The target is the bacterial addiction module toxin RelE.

Target sequence: MKAWGVQIGQSAARKLRKLDPQITRELLLYVQGVADSGNPRSKGKPLEGDMAGLWRYRVRDWRVIVLIEDHIITITVIDVGHRSEIYRK

Starting nanobody, numbered sequentially along the chain: QVQLQESGGGLVQPGGSLRLSCAASGSISDINSMGWYRQAPGKQRELVAAITNGGRTNYADSVKGRFTISRDNAKNTVYLQMNSLKPEDTAVYYCTARLLYRPRDYWGQGTQVTVSS

In silico complex, binder last:
Amino acid sequence: MKAWGVQIGQSAARKLRKLDPQITRELLLYVQGVADSGNPRSKGKPLEGDMAGLWRYRVRDWRVIVLIEDHIITITVIDVGHRSEIYRK
Amino acid sequence: QVQLQESGGGLVQPGGSLRLSCAASGSISDINSMGWYRQAPGKQRELVAAITNGGRTNYADSVKGRFTISRDNAKNTVYLQMNSLKPEDTAVYYCTARLLYRPRDYWGQGTQVTVSS
């Protein structure tokens, strides 16, 4: 059985480094937990409009935007943000 | 836009080796993963190997231990080293690139690999 992996995009990494470390740890543990479940779409919702093709997880007041690639069993974290900012538009 | 140019296909005897290359050009900064699929006559296209920009790899069970995918980020090129080739590996091999968004998958034109005595 192949295990899903998580990688962090450069933009997301930059934002994560600026967050409270406890928040960063919580967000990354959440995504790793979804990966470990074997079904990255068991939680969260697909995005629409300009972000169609991406997936979103919700962790308390935070959002994590990811690309799910089934063919390589990888979740890539593309962006993170507080819900009042990341969904403002 | 991304353009993919494959090379390295050909005719080889069983037990032989080939190295396929796929050079990406254009708007390549958005590529998140690249890989190889193959399609034999009368069969469905299947994944052979893939690699992310972070170095994660995945291989079809039928090629594990014989094929190796690698990436040269400086040249924006991925390689498929194919060793211990078998007649069952005969197919058209396609390079692919996956961008951040569906449906921004790009495909090369394909290169023929034929393994025959």

Every structure and binding effect described here is predicted by computation, not measured.

## Design 1: G54F+P103G

G54F+P103G lowers predicted affinity. In the starting design, which is the template (the best design so far), binder G54 in CDR2 only grazes target Q7, and P103 in CDR3 makes no lasting contact. The mutations add an aromatic ring to one loop and flexibility to the other. The variant cannot be placed confidently on the target, and either change could be responsible.

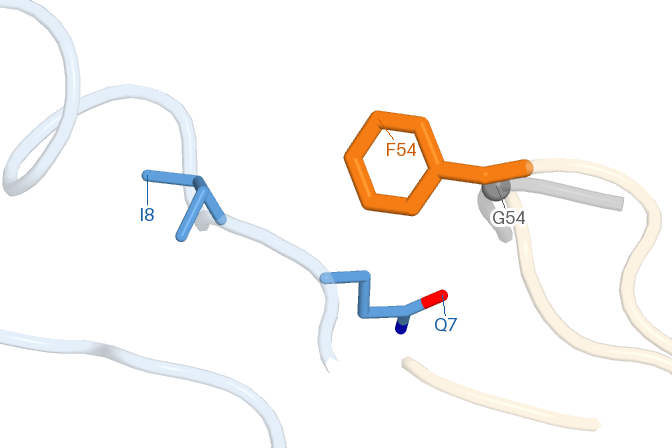
G54F beside target Q7 and I8, with the old side chain in gray, the new one in orange and target residues in blue. Throughout, dashed lines are the polar contacts of just the one model drawn; some don't hold up in repeat predictions, and the text doesn't count them.

## Design 2: A50L

A50L gives a poorer predicted binder. The methyl group of binder A50, in CDR2, rests against target I72. Leucine is a natural partner for isoleucine, yet the variant has no reliable pose. The likely lesson is that a hydrophobic contact also has to fit, and this one may have little room to spare.

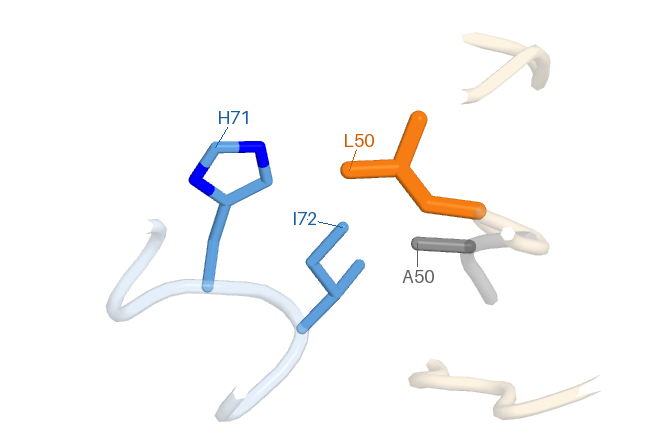
A50L with target H71 and I72.

## Design 3: R56K

R56K is predicted to be harmful. Binder R56, in CDR2, lies against target G5 and T74 and hydrogen-bonds to T74 and the backbone of I73. With lysine, the docking becomes uncertain. Since the positive charge is preserved, the position probably depends on arginine's reach and its flat guanidinium group, which can donate hydrogen bonds in several directions.

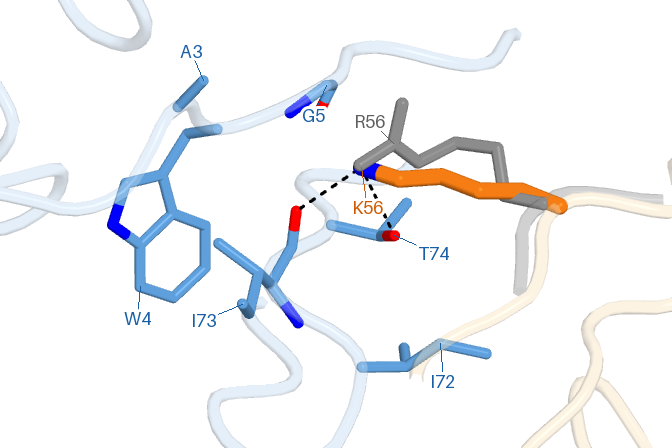
R56K with target G5, I73, T74 and their neighbors.

## Design 4: N32Q+S33H

With N32Q+S33H, predicted affinity decreases. Both positions are in CDR1. Binder N32 packs against target L67 and T76 and hydrogen-bonds to E69 and T76, while S33 also bonds to E69. The replacements are polar but larger, and no dependable complex emerges. Either could push its bonding group out of position.

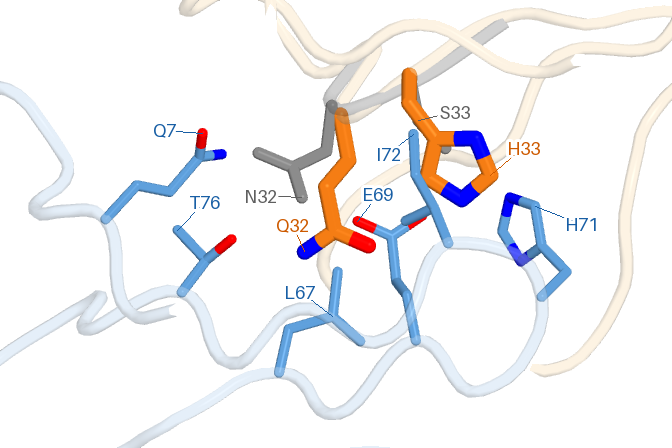
N32Q+S33H laid onto the template's pose, near target L67, E69, H71 and T76.

## Design 5: N32F

N32F is inferior by the score. Phenylalanine might pair with target L67, but it cannot make the hydrogen bonds that binder N32 makes to target E69 and T76. The model finds no convincing placement, suggesting that a large nonpolar ring suits this partly polar site badly.

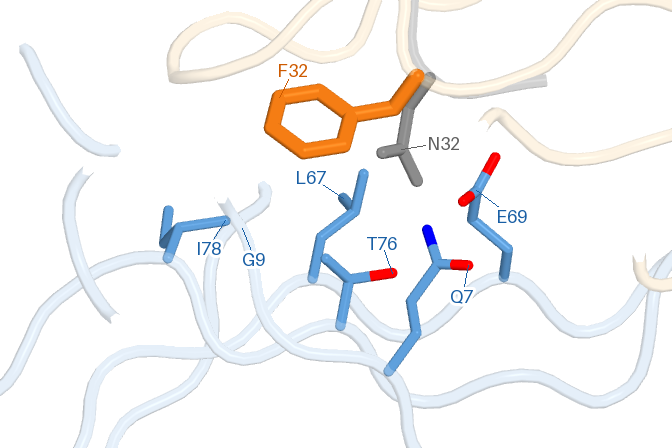
N32F among target L67, E69, T76 and I78.

## Design 6: L100I+P103G

L100I+P103G brings a large increase in predicted affinity. In CDR3, binder L100 packed against target L67 and I78, whereas I100 keeps just I78. G103 now brushes target A52 and G53, where proline had no steady contact, and binder R102 gains a backbone-to-backbone hydrogen bond with target A52.

Proline restricts the backbone and glycine frees it, so CDR3 may be settling more closely onto this target loop. Isoleucine, which branches close to the backbone, could also reshape CDR3, and neither mutation can be credited alone. This design becomes the template, with both mutations carried forward.

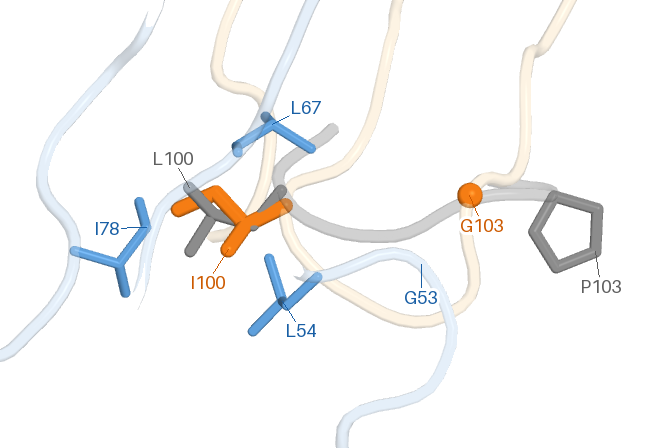
L100I+P103G with target G53, L54, L67 and I78.

## Design 7: Y101F+G103F

Y101F+G103F is a much poorer predicted binder than the new template. Binder Y101 sits against target L54, and G103 lightly touches target A52 and G53. The variant loses the tyrosine hydroxyl, gains a ring where there was no side chain, and has no trustworthy pose. Crowding at 103 is plausible, but the hydroxyl may matter too.

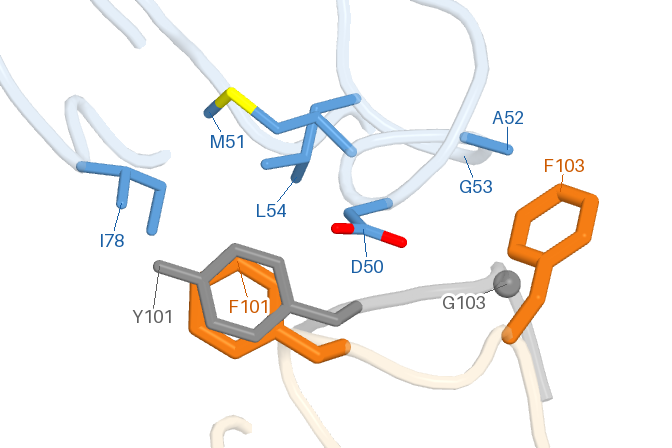
Y101F+G103F beside the target loop from D50 to L54, and I78.

## Design 8: G54F

G54F, this time by itself, is predicted to be harmful. Where glycine only skimmed target Q7, the ring packs against target Q7 and G9, but neighboring binder N53 loses its hydrogen bond to Q7. Added contact is therefore no guarantee of a better prediction. The cost may lie in that lost bond or in giving up glycine's backbone freedom.

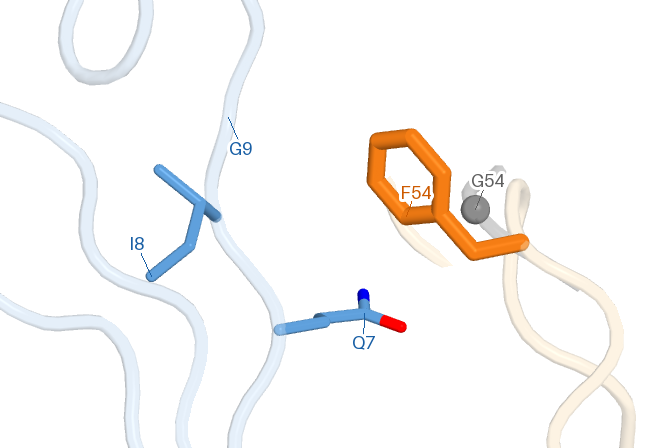
G54F with target Q7, I8 and G9.

## Design 9: N32R+R56A

Predicted affinity falls sharply with N32R+R56A. Binder position 32 trades its compact amide, bonded to target E69 and T76, for a long cationic side chain. Alanine at 56 cannot reproduce arginine's bonds to target I73 and T74. The binding geometry is left unresolved. Any attraction between R32 and target E69 apparently fails to compensate, though the damage cannot be divided between the mutations.

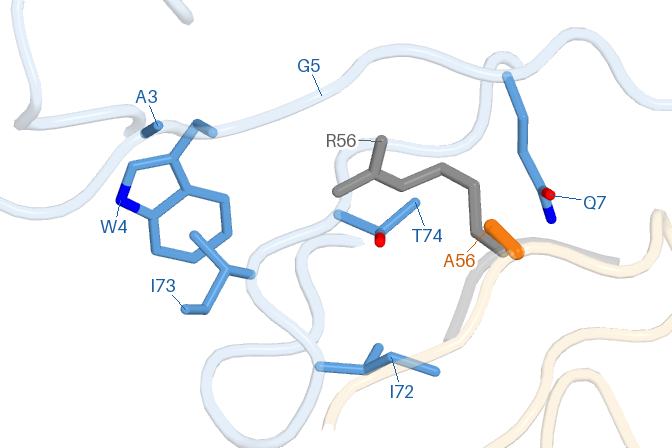
R56A laid onto the template's pose, near target G5, I73 and T74.

## Design 10: N32D

N32D is far inferior by the score, and its pose is uncertain. Aspartate is almost the same shape as asparagine, so this comparison is mainly about chemistry. The amide of binder N32 can donate a hydrogen bond to target E69. A carboxylate cannot, and it probably repels that glutamate as well.

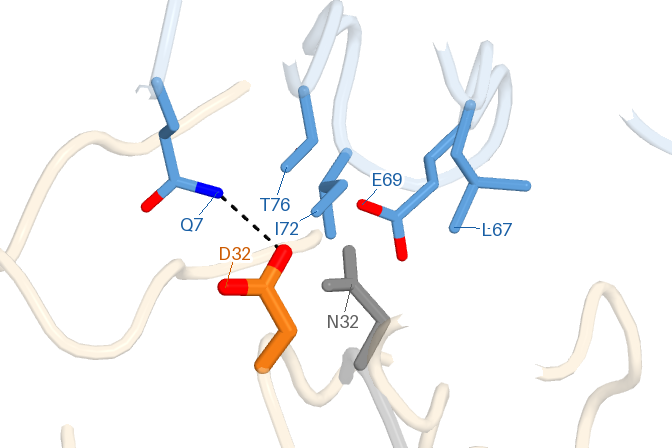
N32D with target L67, E69 and T76.

## Design 11: N53S+T57I

N53S+T57I decreases predicted affinity. In CDR2, binder N53 hydrogen-bonds to target Q7, while the shorter serine makes only a glancing contact. Isoleucine at 57 skims target I72, just as threonine did. The lost bond is the visible difference, but the contacts would not reveal a cost of T57I within the nanobody itself.

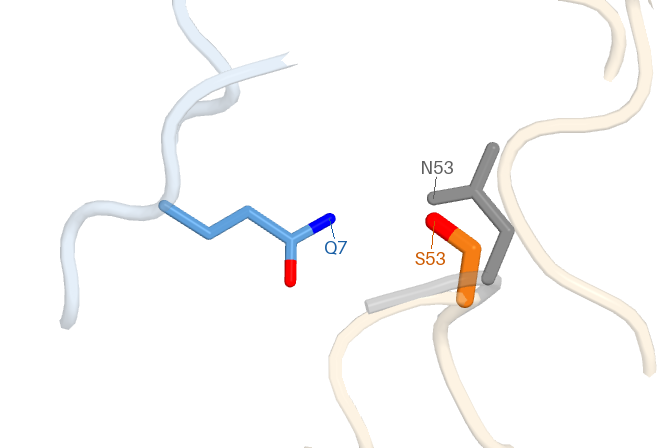
N53S beside target Q7.

## Design 12: S33Y+R98N

S33Y+R98N is predicted to be very harmful. In the template, binder S33 hydrogen-bonds to target E69 and H71, and R98 in CDR3 lies against E69. Tyrosine moves the hydroxyl far from its original place, while asparagine removes a long, positive neighbor of the glutamate. The variant does not dock with confidence, and either disturbance around E69 could explain it.

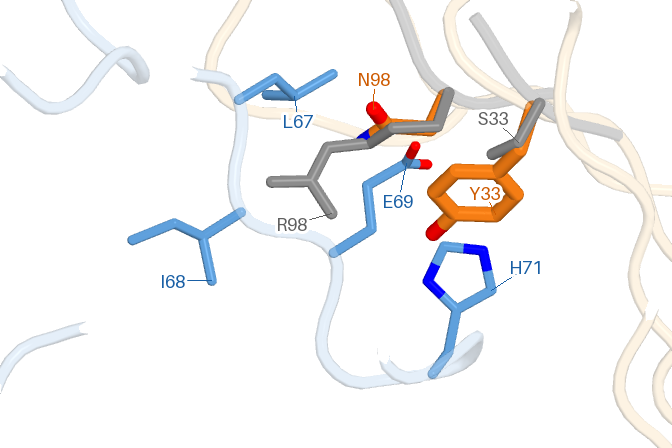
S33Y+R98N laid onto the template's pose, near target L67, E69 and H71.

## Design 13: N32H

N32H makes a far weaker predicted binder, with no well-defined pose. Histidine can both donate and accept hydrogen bonds, but its ring is bulkier than the amide of binder N32 and places those atoms differently. Together with the phenylalanine and aspartate results, this suggests that the site by target L67, E69 and T76 selects for both size and bonding pattern.

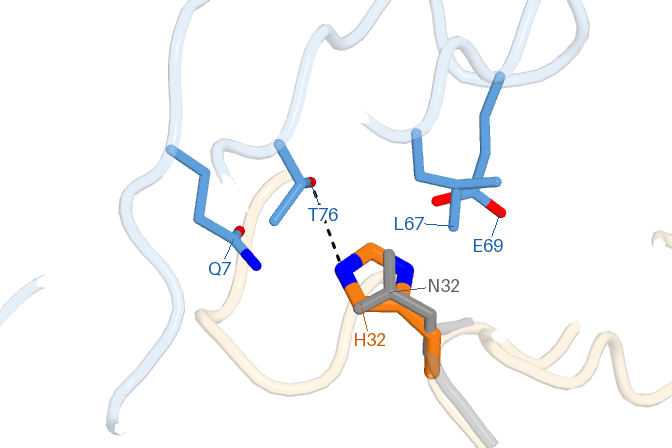
N32H with target Q7, L67, E69 and T76.

## Design 14: T52S

Predicted affinity drops with T52S. Binder T52, in CDR2, hydrogen-bonds to target Q7 and packs against Q7, I72 and T74. Serine retains the bond but, lacking the methyl group, loses the packing. Binder N53 also lets go of target Q7. New hydrogen bonds, from binder R56 to the backbone of target A3 and between the backbones of binder G103 and target A52, do not offset this. Threonine's methyl appears to fill useful space.

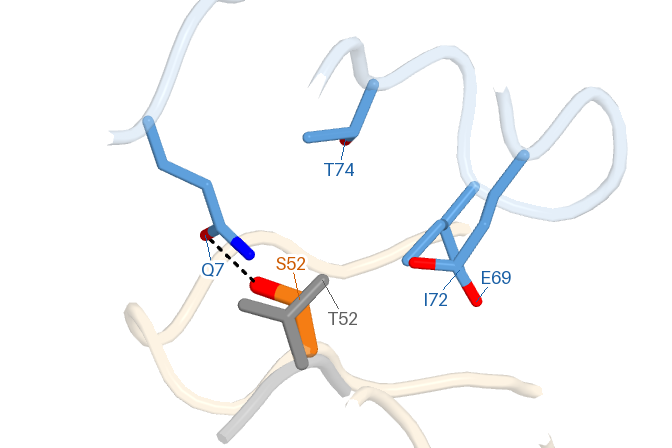
T52S with target Q7, E69, I72 and T74.

## Design 15: N32H+Y101T

N32H+Y101T is greatly inferior by the score. Histidine again replaces the binder amide bonded to target E69 and T76, and threonine replaces the ring resting on target L54. No credible pose results. Because N32H alone is already very damaging in the predictions, this design says little about position 101, except that threonine does not rescue it.

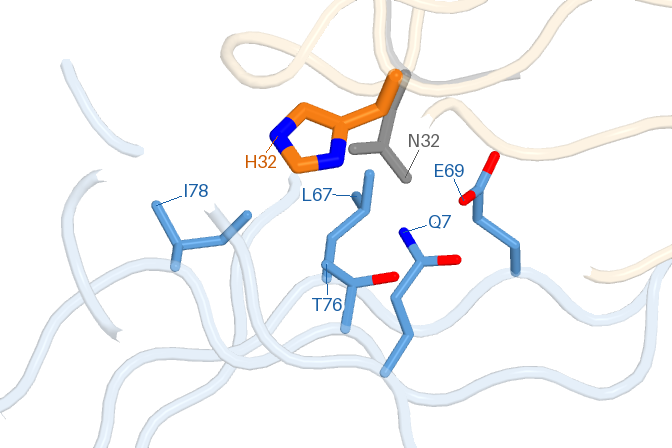
N32H with target L67, E69, T76 and I78.

## Design 16: S33G

S33G causes a large decrease in predicted affinity and leaves the nanobody's placement in doubt. Glycine removes the hydroxyl through which binder S33 can bond to target E69 and H71, and it may loosen CDR1. With the histidine and tyrosine variants, each paired with another mutation, this points to a preference for a small polar side chain.

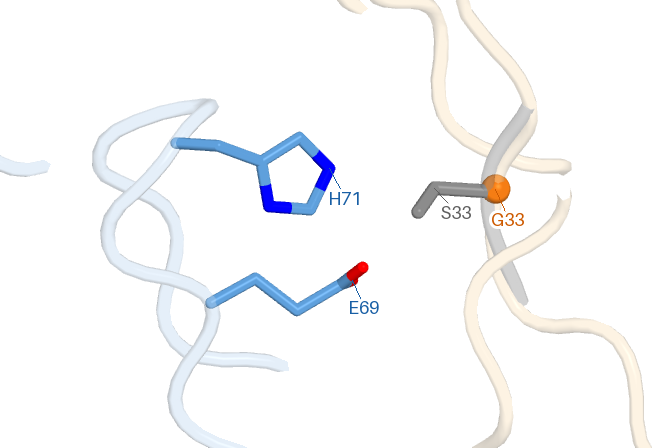
S33G laid onto the template's pose, near target E69 and H71.

## Design 17: T52F+R102N

T52F+R102N is predicted to do substantial harm, and the complex is not reliably modelled. Phenylalanine brings bulk and no hydroxyl to the spot where binder T52 meets target Q7, I72 and T74. Binder R102 forms a salt bridge with target D50 and a backbone hydrogen bond with target A52. Asparagine could keep a backbone bond in principle, but not the charge pairing. Either change may be to blame.

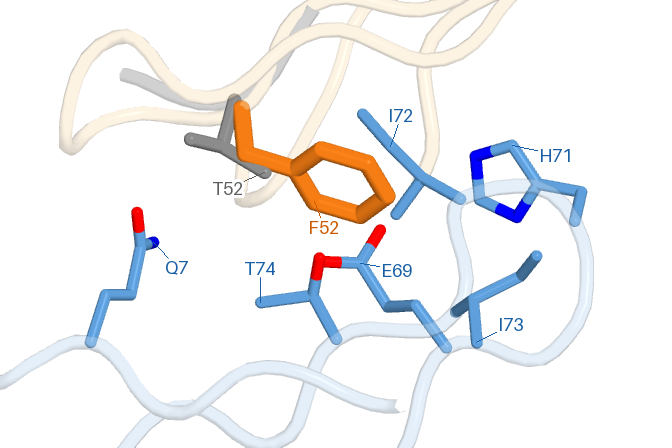
T52F laid onto the template's pose, near target Q7, I72 and T74.

## Design 18: A50L+R56P

A50L+R56P yields a markedly poorer predicted binder, without a dependable pose. Leucine again enlarges the binder's small contact with target I72. Proline removes the arginine that bonds to target I73 and T74 and constrains the CDR2 backbone. Both positions have already resisted single substitutions, so both may contribute.

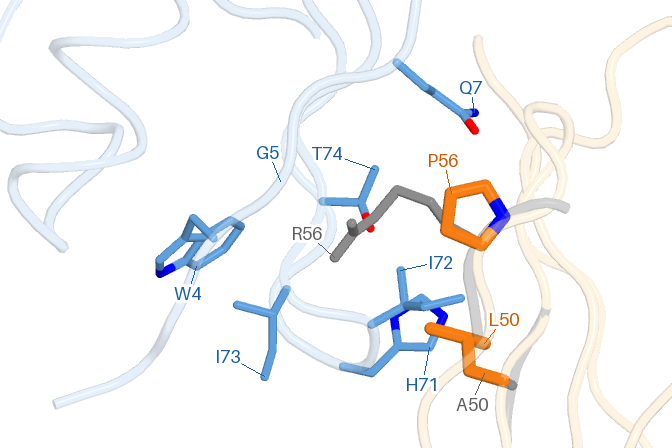
A50L+R56P laid onto the template's pose, near target G5, I72, I73 and T74.

## Design 19: L99G

L99G increases predicted affinity. Binder position 99, in CDR3, only brushes target L67 before and after, so its own contacts do not explain the gain. Elsewhere, binder R98 now packs against target L67, Y101 against target M51, and framework residue L47 against target H71. The hydrogen bonds from binder S33 to target H71 and from binder N53 to target Q7 disappear, showing that neither is indispensable in the model. Glycine may let CDR3 adjust so that its other side chains fit better. The mutation is kept.

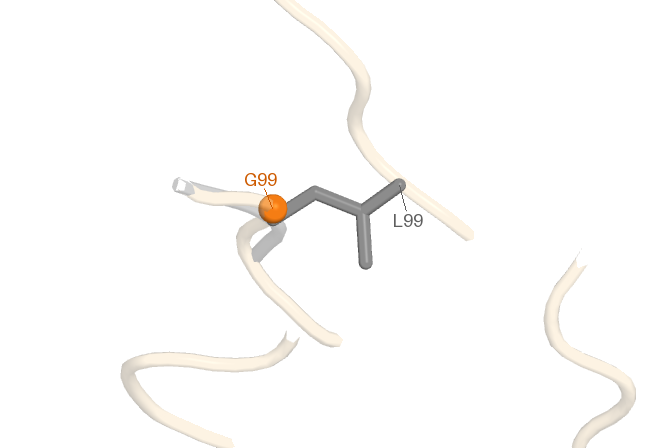
L99G, with no target residue close enough to be drawn.

## The resulting design

The best design overall carries L99G+L100I+P103G, all in CDR3. It is a far better predicted binder than the starting nanobody, and its interface is modelled with confidence.

Final sequence: QVQLQESGGGLVQPGGSLRLSCAASGSISDINSMGWYRQAPGKQRELVAAITNGGRTNYADSVKGRFTISRDNAKNTVYLQMNSLKPEDTAVYYCTARGIYRGRDYWGQGTQVTVSS

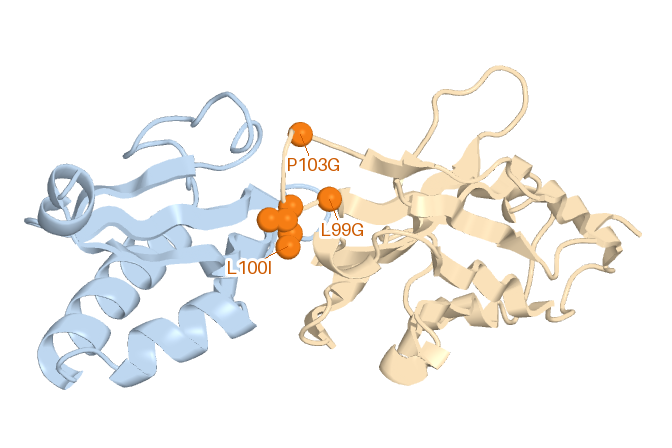
The whole final complex, with the target in pale blue, the binder in pale orange and the side chains that differ from the start as orange spheres.

## What RelE wants from a binder

On the target's strands, the predictions favor closely fitted polar side chains. Binder position 32 prefers asparagine, which bonds to target E69 and T76 while packing against L67. Position 33 prefers serine, also directed at E69. In CDR2, threonine at 52 supplies a hydroxyl for target Q7 and a methyl for the surface around I72 and T74, and arginine at 56 reaches target T74 and the I73 backbone. A small alanine at 50 suits target I72. Binder N58 and L47 add contacts at target H71 and I72, though neither was varied.

In CDR3, the predictions favor glycine at 99 and, as a pair, isoleucine at 100 with glycine at 103. In that arrangement, binder R98 lies against target L67 and E69, while I100 and Y101 cover the hydrophobic target residues M51, L54 and I78. Binder R102 pairs its charge with target D50, and the backbones of R102 and G103 hydrogen-bond to that target loop. Positions 98 and 100 to 103 were changed only in combinations, so their individual needs are less certain.

The predictions disfavor extra bulk at binder positions 32, 50 and 54, a negative charge facing target E69, lysine in place of R56, and removal of the S33 hydroxyl or the T52 methyl. They favor preserving the fit of CDR1 and CDR2 while giving CDR3 room to settle against the target.